# Fitting an antibody Fv to a polar helical surface

The site on this four helix bundle protein from a Patescibacteria bacterium posed an awkward chemical problem. Its helices offered mostly lysine, arginine, glutamate and amide side chains, with a few hydrophobic residues among them. Covering such a surface strips water from polar groups, which then need new partners.

Target sequence: MKYHEHYSYQIGYKLSNIIWKIVKKWDYFSQDTIGKQLVRSIDAISSNIAEGWHRYYKKDKILFFNYSRSSFYESLDFINKAINRNLITKEESQIIQNLIREFPKSMNGLIKGTKENLKK

Starting Fv: VH: QVQLVQSGAEVKKPGSSVKVSCKASGGIFSYYTFSWVRQAPGQGLEWMGGINVLLGFTNYAQKFQGRVTITADESTSTAYMELSSLRSEDTAVYYCARSHLYDYDSSSSSYYALDIWGQGTTVTVSS VL: QSALTQPASVSASPGQSITISCTGTSSDMGDDSDVSWYQQHPGKAPKLLIFDASKRPSGVSHRFSGSKSGNTASLTISGLQAEDEADYYCASYLSGGAYVFGTGTKVTVL

A model of the two together, with the target as the first chain:
């Protein structure tokens, strides 16, 4: 299995593209403040999976997968702020929420599988 | 009304393939995950695989790896399951079922559960 | 992949309560799993009874209740009625759209 075929990566990558399209529609102030932070954190979800996948040692893999999970929750906090500021529509929020709910189980499974199935 | 309507019964010879369709009505098709579950005569329910339509992501039970292909066509709101290299043991009723991961406008949601089922498609494999 | 373990059959008289157990490994039934229960009458498709271990969909009788502790989920049917005679299945959602089903329990109303 390649890194980009894992469910956690597919969720993160799709979220990255959805958030990009949403933030591109915002006014300059929103883009330059919360928009920058959200794009950075949402993109880190998939990129940390890619990095962890290509690390040699189990401990390094788990570290980067934890970074991905941390970036996911950071992104949730920014998304909630964006919703409260009326920057994300109800329709956009529904698509985002359908992906968000899938990520924790998937990432927890990846970390668990890495701990149990890899020999160092 | 939310419905899953499956294609009709099929009689197949060993070694051939079968492709069952599952047409969904109601809701936005890409919001759902669709599963295929089979039941041999007198036996229990057995999950075969599923597809997340928005992602195009498929997952298959290990038992069916290499023989099952699950696809979705958003333009027709139809999910498909194809099972190849049929054997007599593949004689069963094949169900499609839908999970609803999130319903923003509902006070009650069936998270991760299979809330709507098709009627089933009987596939008989015999010489 | 092993199915979740359920008793093969349970029987009781009308008005009594029964409980059906559903047990799996920690991988299949651990803290992150979501358990659902399904009722199937002969010749019909399964119907969702319980989701998220203990929640009822709209239109399902309050006589059906569910719980989960550790790697075991339970379905309780109180005030047993003739129409409750059916097969009952648990299922656990794992990840990526994957499910594992229980072996099934035939409920007989005496």
């Amino acid at each position: 299995m390649k890194y980009h075929e894992h469910y956690s990566y597919q969720i993160g990558y799709k979220l990255s593209n959805i958030i990009w399209k949403i933030v591109k529609k915002w006014d300059y102030f929103s883009q330059d403040t919360i928009g920058k932070q959200l794009v950075r954190s949402i993109d880190a979800i998939s990129s940390n999976i890619a990095e962890g996948w290509h690390r040699y040692y189990k401990k390094d893999k788990i570290l980067f997968f934890n970074y991905s999970r941390s970036s996911f929750y950071e992104s949730l906090d920014f998304i909630n702020k964006a919703i409260n500021r009326n920057l994300i529509t109800k329709e956009e929020s529904q698509i985002i929420q359908n992906l968000i709910r899938e990520f924790p189980k998937s990432m927890n499974g990846l970390i668990k599988g890495t701990k149990e199935n890899l020999k160092k | 009304q939310v419905q899953l309507v499956q294609s009709g019964a099929e009689v197949k010879k060993p070694g051939s393939s079968v492709k069952v369709s599952c047409k969904a009505s109601g809701g936005i098709f890409s919001y759902y995950t669709f599963s295929w579950v089979r039941q041999a005569p007198g036996q229990g329910l057995e999950w075969m695989g599923g597809i997340n339509v928005l992602l195009g992501f498929t997952n298959y039970a290990q038992k069916f790896q290499g023989r099952v292909t699950i696809t979705a066509d958003e333009s027709t709101s139809t999910a498909y399951m194809e099972l190849s290299s049929l054997r007599s043991e593949d004689t069963a009723v094949y169900y499609c079922a839908r999970s609803h991961l999130y319903d923003y406008d509902s006070s009650s949601s069936s998270y991760y559960a299979l809330d709507i089922w098709g009627q089933g498609t009987t596939v008989t494999v015999s010489s | 992949q092993s199915a979740l373990t359920q008793p093969a059959s349970v029987s009781a008289s009308p008005g009594q309560s029964i409980t059906i157990s559903c047990t799996g490994t920690s991988s299949d039934m651990g803290d992150d799993s979501d358990v659902s229960w399904y009722q199937q009458h002969p010749g019909k498709a399964p119907k969702l009874l319980i989701f998220d271990a203990s929640k009822r969909p709209s239109g399902v009788s309050h006589r059906f209740s569910g719980s989960k502790s550790g790697n075991t989920a339970s379905l309780t049917i109180s005030g047993l009625q003739a129409e409750d005679e059916a097969d009952y299945y648990c299922a656990s959602y794992l990840s990526g759209g994957a499910y594992v089903f229980g072996t099934g329990t035939k409920v007989t109303v005496l």

H: and L: mark the antibody's heavy and light chains, and unprefixed residues belong to the target. Numbering is sequential along each chain and follows no antibody scheme. All structures and outcomes were computed, and none was confirmed by experiment. Each mutant was built on, and compared with, the incumbent, the best design up to that point.

## H:Y111F + L:S27L + L:L94Y

With H:Y111F + L:S27L + L:L94Y, predicted affinity worsened sharply. H:Tyr111 had rested against Arg101, L:Leu94 had grazed Lys105, and L:Ser27 had lacked a regular partner. The mutant could not be placed reliably, so the lost hydroxyl and the bulkier light-chain residues all remained suspects.

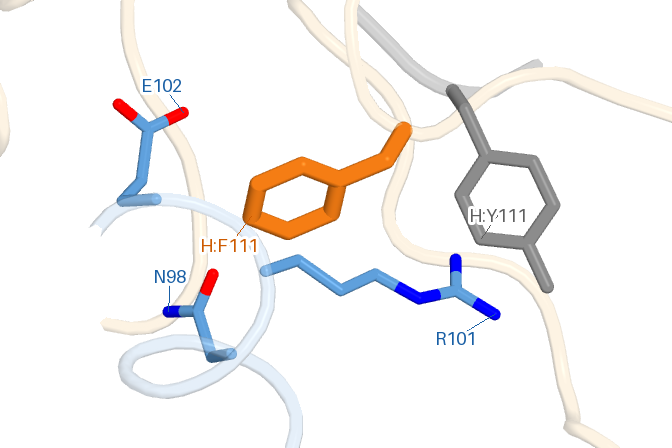
H:Y111F near Asn98, Arg101 and Glu102, with the old side chain gray, the new one orange and target residues blue. Each close-up shows one of several predicted models, with close polar atoms joined by dashes; the text counts only contacts that most of the models share.

## H:Y31T + L:S95R

There was reason to expect much weaker binding from H:Y31T + L:S95R. H:Tyr31 had covered Gln94 and Ile95, while L:Ser95 had brushed Tyr7, Lys105 and Ser106. Losing the ring or bringing a positive charge near Lys105 could each have hurt, but no dependable structure emerged.

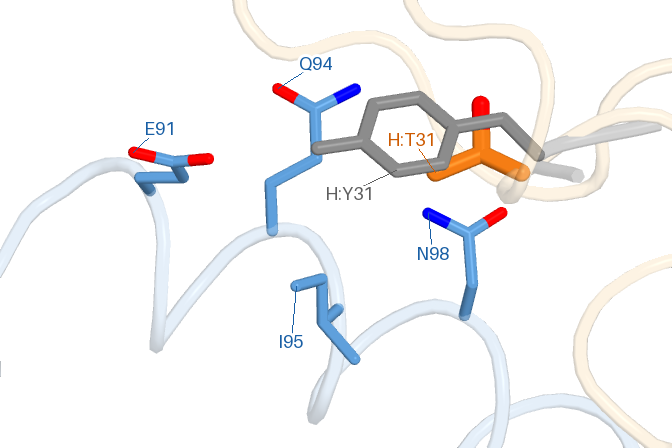
H:Y31T with Glu91, Gln94, Ile95 and Asn98.

## H:Y31Q + H:L101H + H:Y104T

Modelled binding after H:Y31Q + H:L101H + H:Y104T was reduced. H:Gln31 only skimmed Gln94 and Asn98, H:His101 lost the leucine's contact with Glu102, and H:Thr104 lost the tyrosine's contact with Lys90. The more polar replacements apparently surrendered packing without earning hydrogen bonds.

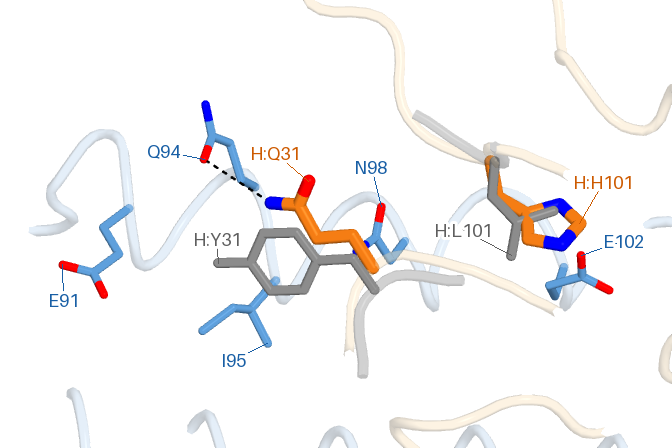
H:Y31Q and H:L101H with Glu91, Gln94, Ile95, Asn98 and Glu102.

## H:N52R + H:L55F + H:F57H

Following H:N52R + H:L55F + H:F57H, the complex showed severely impaired binding in the prediction. In CDR-H2, H:Asn52 had hydrogen-bonded to Tyr7, H:Leu55 had nestled among Tyr7, Ile11, Lys14 and Leu99, and H:Phe57 had lain against Tyr7 and Gln10. The mutant's position was uncertain; perhaps this relatively hydrophobic patch could not accept the new shapes and charge.

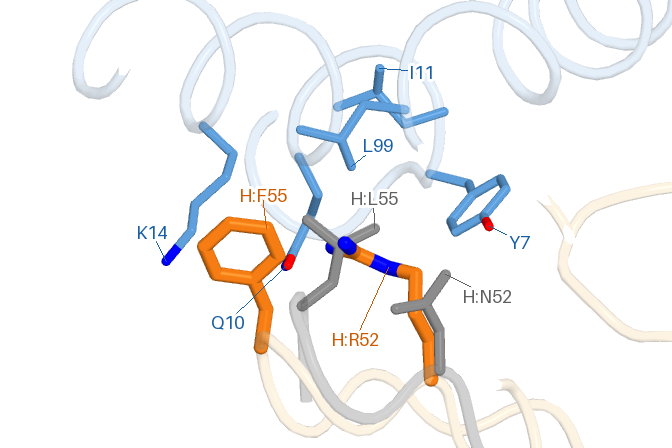
H:L55F and H:N52R, laid onto the earlier design's pose, with Tyr7, Gln10, Ile11, Lys14 and Leu99.

## H:F57A + H:L101S + H:Y111L

Next came H:F57A + H:L101S + H:Y111L, and computed affinity fell steeply. All three side chains shrank, where the originals had met Tyr7 and Gln10, Glu102, and Arg101, respectively. Lost packing was a plausible cause, though the new contacts could not be resolved. The starting Fv remained the incumbent.

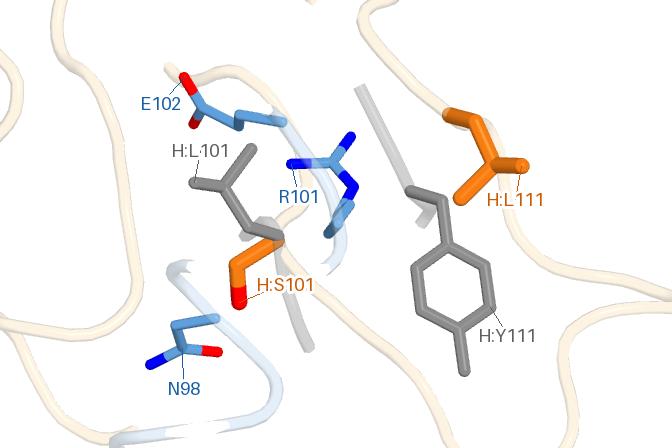
H:L101S and H:Y111L with Asn98, Arg101 and Glu102.

## H:H100G

H:H100G was expected to make binding stronger. H:His100, in CDR-H3, had made no lasting target contact, and glycine scarcely reached Asn98. The gains lay elsewhere: H:Leu54 met Ile95, H:Tyr104 met Ile83, and H:Tyr111 hydrogen-bonded to the Asn98 backbone. Removing the imidazole probably gave the loop room or flexibility to settle. This mutant became the incumbent.

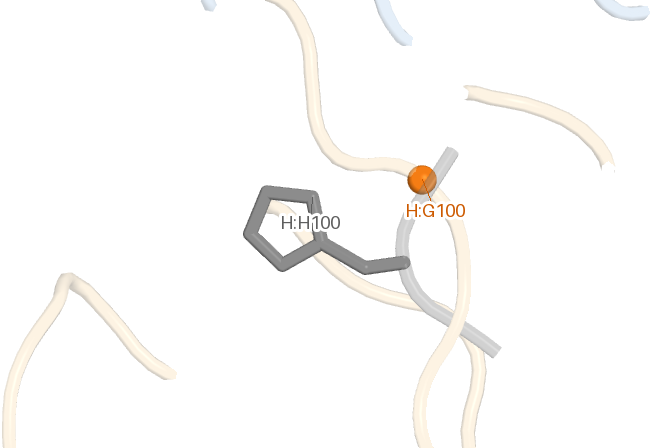
H:H100G, with no target residue close enough to draw.

## H:Y104D + H:S109Y

Predicted binding after H:Y104D + H:S109Y was reduced. H:Asp104 exchanged the tyrosine's Ile83 contact for a salt bridge to Lys90, and H:Tyr109 lay against Arg101 and hydrogen-bonded to it, where serine had been idle. However, H:Asp105 lost its own bridge to Lys90, H:Tyr102 left Arg101, and H:Tyr111 lost packing against Asn98. The newcomers seemed to compete for partners already engaged.

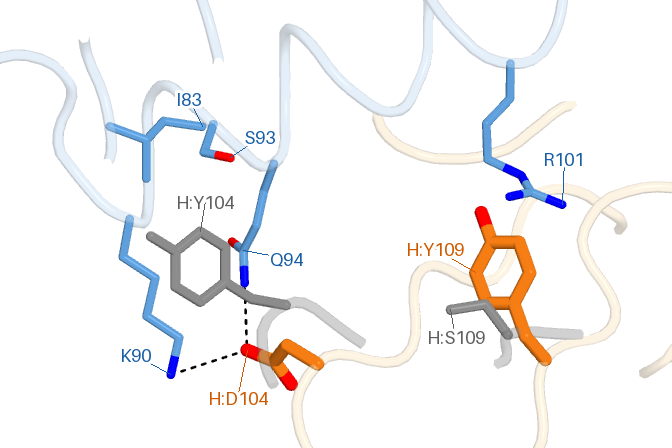
H:Y104D and H:S109Y with Ile83, Lys90, Ser93, Gln94 and Arg101.

## H:S99G + H:S109Y + H:A113G

Following H:S99G + H:S109Y + H:A113G, modelled binding was impaired. None of these positions consistently touched the target before or after, yet H:Tyr111 lost its packing on Asn98 and its hydrogen bonds to Glu102 and the Asn98 backbone. That suggested an indirect effect on the shape of CDR-H3.

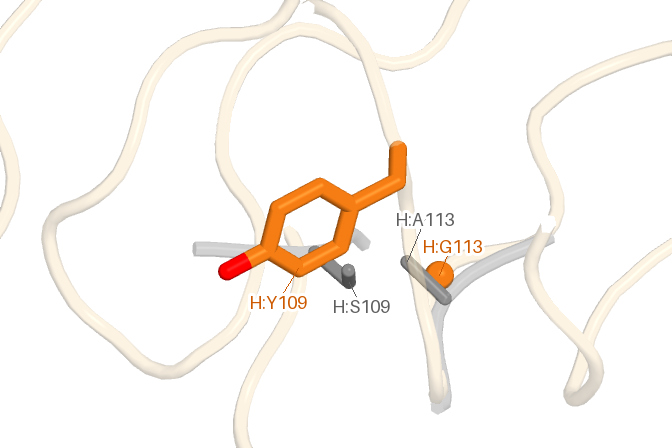
H:S109Y and H:A113G, with the old binder laid onto the new pose and no target residue near enough to draw.

## H:Y104D

With H:Y104D alone, predicted affinity was roughly maintained. A salt bridge to Lys90 replaced the ring's contact with Ile83, and H:Leu54 slipped off Ile95, apparently an even trade. This pointed to H:S109Y as the liability in the earlier pair, at least alongside the aspartate. The incumbent stood.

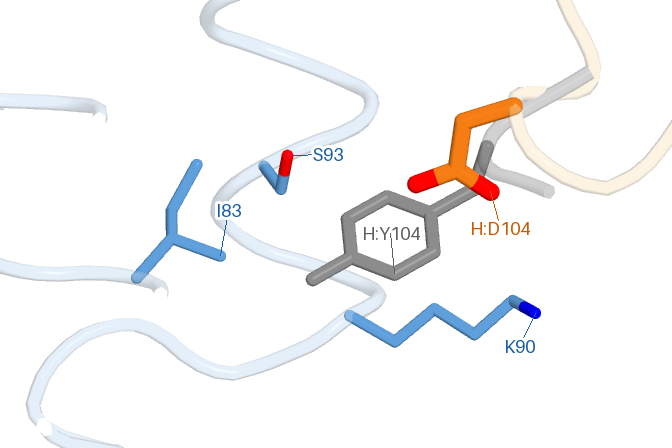
H:Y104D with Ile83, Lys90 and Ser93.

## H:F57W + H:G100L + L:G97H

There was reason to expect that H:F57W + H:G100L + L:G97H made binding far weaker. H:Phe57 had fitted against Tyr7 and Gln10, while H:Gly100 and L:Gly97 had just reached Asn98 and Glu102, respectively. Every mutation added bulk, so crowding was plausible, but there was no trustworthy complex to inspect.

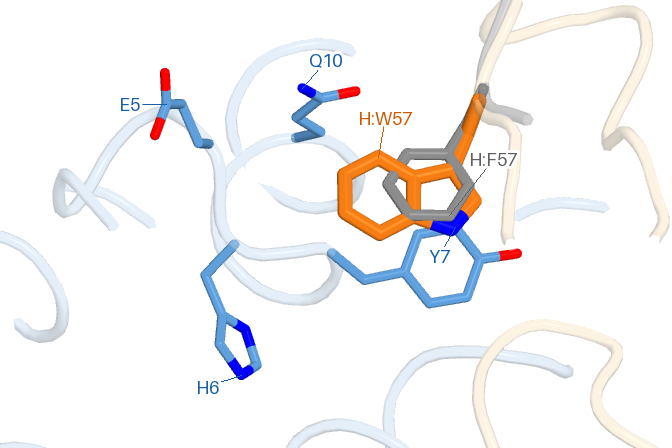
H:F57W with Glu5, His6, Tyr7 and Gln10.

## H:G100N + H:Y104I + L:S33G

Computed binding after H:G100N + H:Y104I + L:S33G was weaker. H:Asn100 and L:Gly33 gave up faint contacts with Asn98 and Lys105, respectively, and H:Ile104 sat against Lys90 and Gln94 instead of Ile83. Hydrogen bonds appeared from H:Asn52 to Tyr7 and from H:Tyr102 to the Gln94 backbone, but H:Tyr102 and H:Tyr112 both stopped packing against Arg101, which may have outweighed those gains.

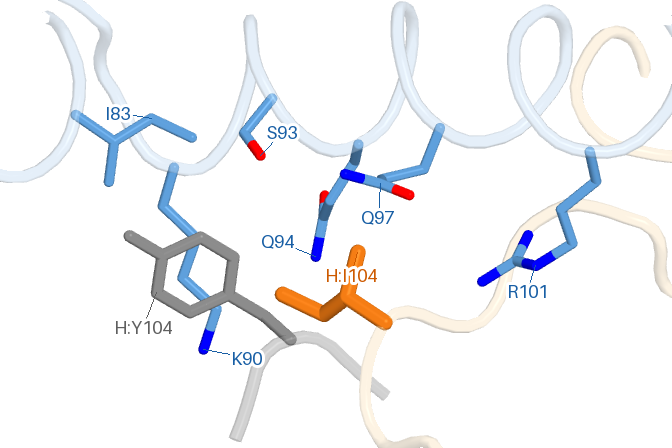
H:Y104I with Ile83, Lys90, Ser93, Gln94, Gln97 and Arg101.

## H:S30K + L:G97A

Following H:S30K + L:G97A, the complex showed improved binding in the model. Neither H:Ser30 nor H:Lys30 engaged the target steadily, and L:Ala97 brushed Tyr7 where glycine had brushed Glu102. H:Asn52 regained its hydrogen bond to Tyr7 and L:Tyr93 settled against Glu102, while H:Tyr104 left Ile83 and L:Asp34 lost its salt bridge to Lys105. These mixed changes did not clearly explain the gain. Both mutations were carried forward.

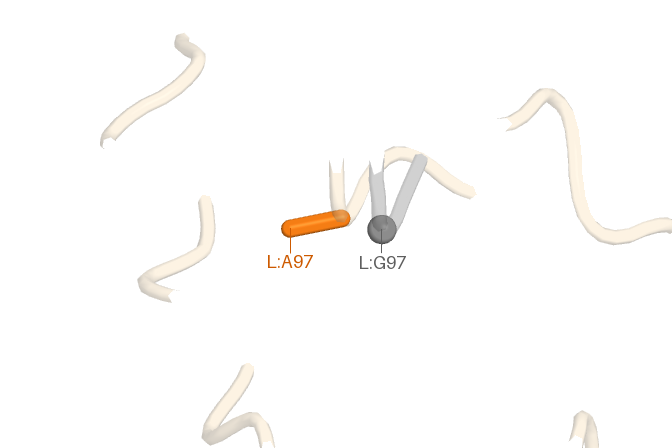
L:G97A, with no target residue close enough to draw.

## H:L101G + H:Y104D + H:S109Y

With H:L101G + H:Y104D + H:S109Y, predicted affinity improved. H:Leu101 had by then no stable partner, whereas glycine lightly touched Asn98 and Arg101. H:Asp104 traded the tyrosine's contact with Ser93 for a Lys90 salt bridge and a Gln94 hydrogen bond, and H:Tyr109 was as unengaged as the serine. Among other shifts, H:Tyr31 gained a hydrogen bond to Gln94 and lost one to Asn98.

Since the other two mutations had been unfavorable together earlier, H:L101G was the likeliest contributor, although the background had changed too. All three entered the incumbent.

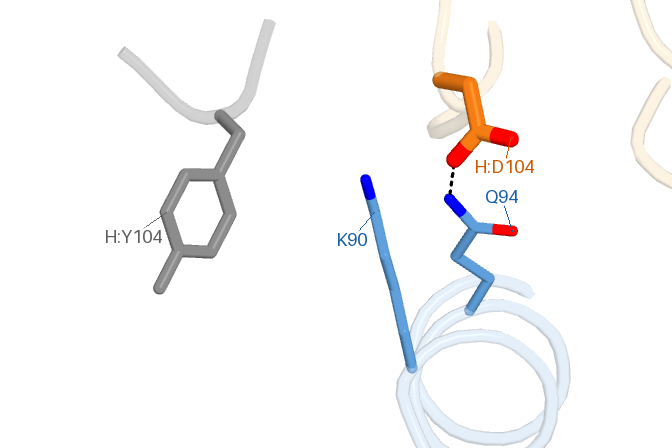
H:Y104D with Lys90 and Gln94, the old binder laid onto the new pose.

## H:F57M

H:F57M was expected to make binding much weaker. Methionine lay against Tyr7 and Gln10 just as phenylalanine had, so the contacts alone did not explain the loss. A rigid, flat ring presumably matched Tyr7 better than a flexible thioether did. The mutation was not kept.

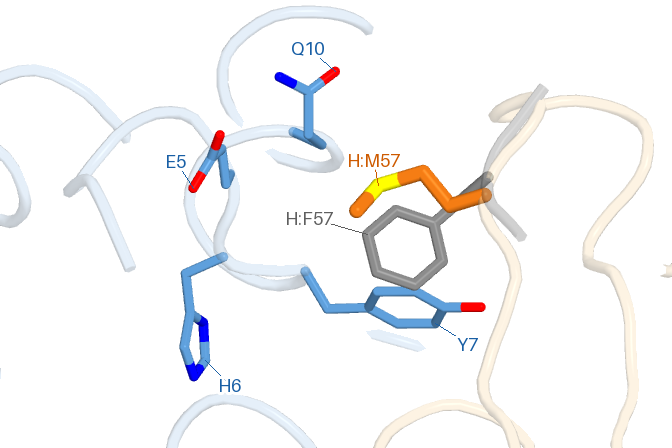
H:F57M with Glu5, His6, Tyr7 and Gln10.

## H:Y31F + H:D104Y + H:Y109S

Modelled binding after H:Y31F + H:D104Y + H:Y109S was improved. H:Phe31 gave up the hydrogen bond to Gln94 but still covered Gln94, Ile95 and Asn98. The restored H:Tyr104 replaced the aspartate's polar links with packing against Lys90 and Ser93 and a hydrogen bond to Ser93, while H:Ser109 remained without a partner. The backbones of H:Gly101 and H:Tyr102 gained hydrogen bonds to Asn98 and Gln94, respectively, suggesting a better-seated loop. No single mutation could be credited, and all were retained.

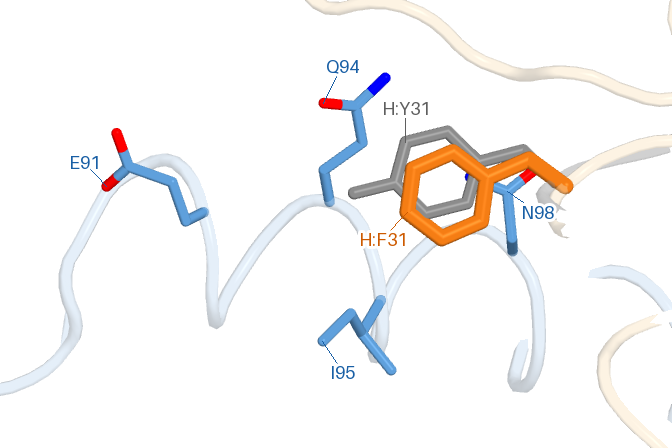
H:Y31F with Glu91, Gln94, Ile95 and Asn98.

## H:S30K + H:Y31F + H:H100G + H:L101G + L:G97A

That last mutant was the best overall. It differed from the start by these five mutations and was predicted to bind far better, through a confidently modelled interface.

Final Fv: VH: QVQLVQSGAEVKKPGSSVKVSCKASGGIFKFYTFSWVRQAPGQGLEWMGGINVLLGFTNYAQKFQGRVTITADESTSTAYMELSSLRSEDTAVYYCARSGGYDYDSSSSSYYALDIWGQGTTVTVSS VL: QSALTQPASVSASPGQSITISCTGTSSDMGDDSDVSWYQQHPGKAPKLLIFDASKRPSGVSHRFSGSKSGNTASLTISGLQAEDEADYYCASYLSGAAYVFGTGTKVTVL

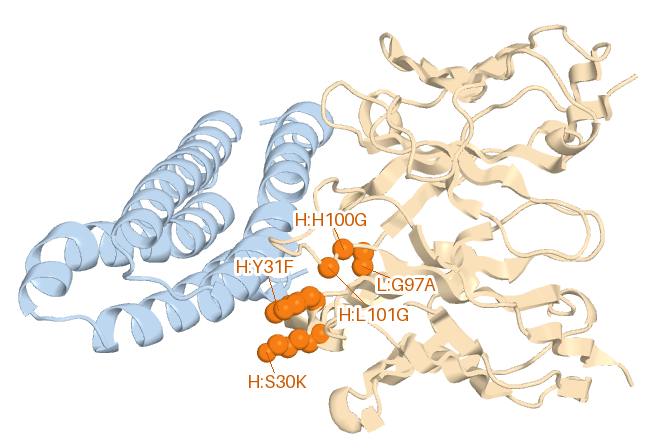
The whole final complex, with the target pale blue, the binder pale orange and side chains that differ from the start as orange spheres.

## What the predictions favored

Around Tyr7, the predictions favored the original CDR-H2: H:Asn52 for hydrogen bonding, aliphatic H:Leu54 and H:Leu55 against Lys14 and Leu99, and a phenyl ring at H:57. Every mutant replacing that ring fared far worse, though only methionine was tested alone.

From Lys90 to Glu102, they favored aromatic rings laid over largely polar side chains, supplied by H:Phe31, H:Tyr102, H:Tyr104, H:Tyr111 and H:Tyr112. Aspartate was also tolerated at H:104. Glycine at H:100, and probably at H:101, seemed to let CDR-H3 approach Asn98. The light chain supplied a polar rim, with L:Tyr93 bonded to Glu102, L:Asp34 to Lys105, L:Asp32 to Asn108 and L:Ser26 to Lys112.

Less firmly, because the mutations came in groups, the predictions argued against restoring bulk at H:100, putting a nonaromatic polar residue at H:31, and adding contacts that displaced the tyrosines already gathered around Arg101.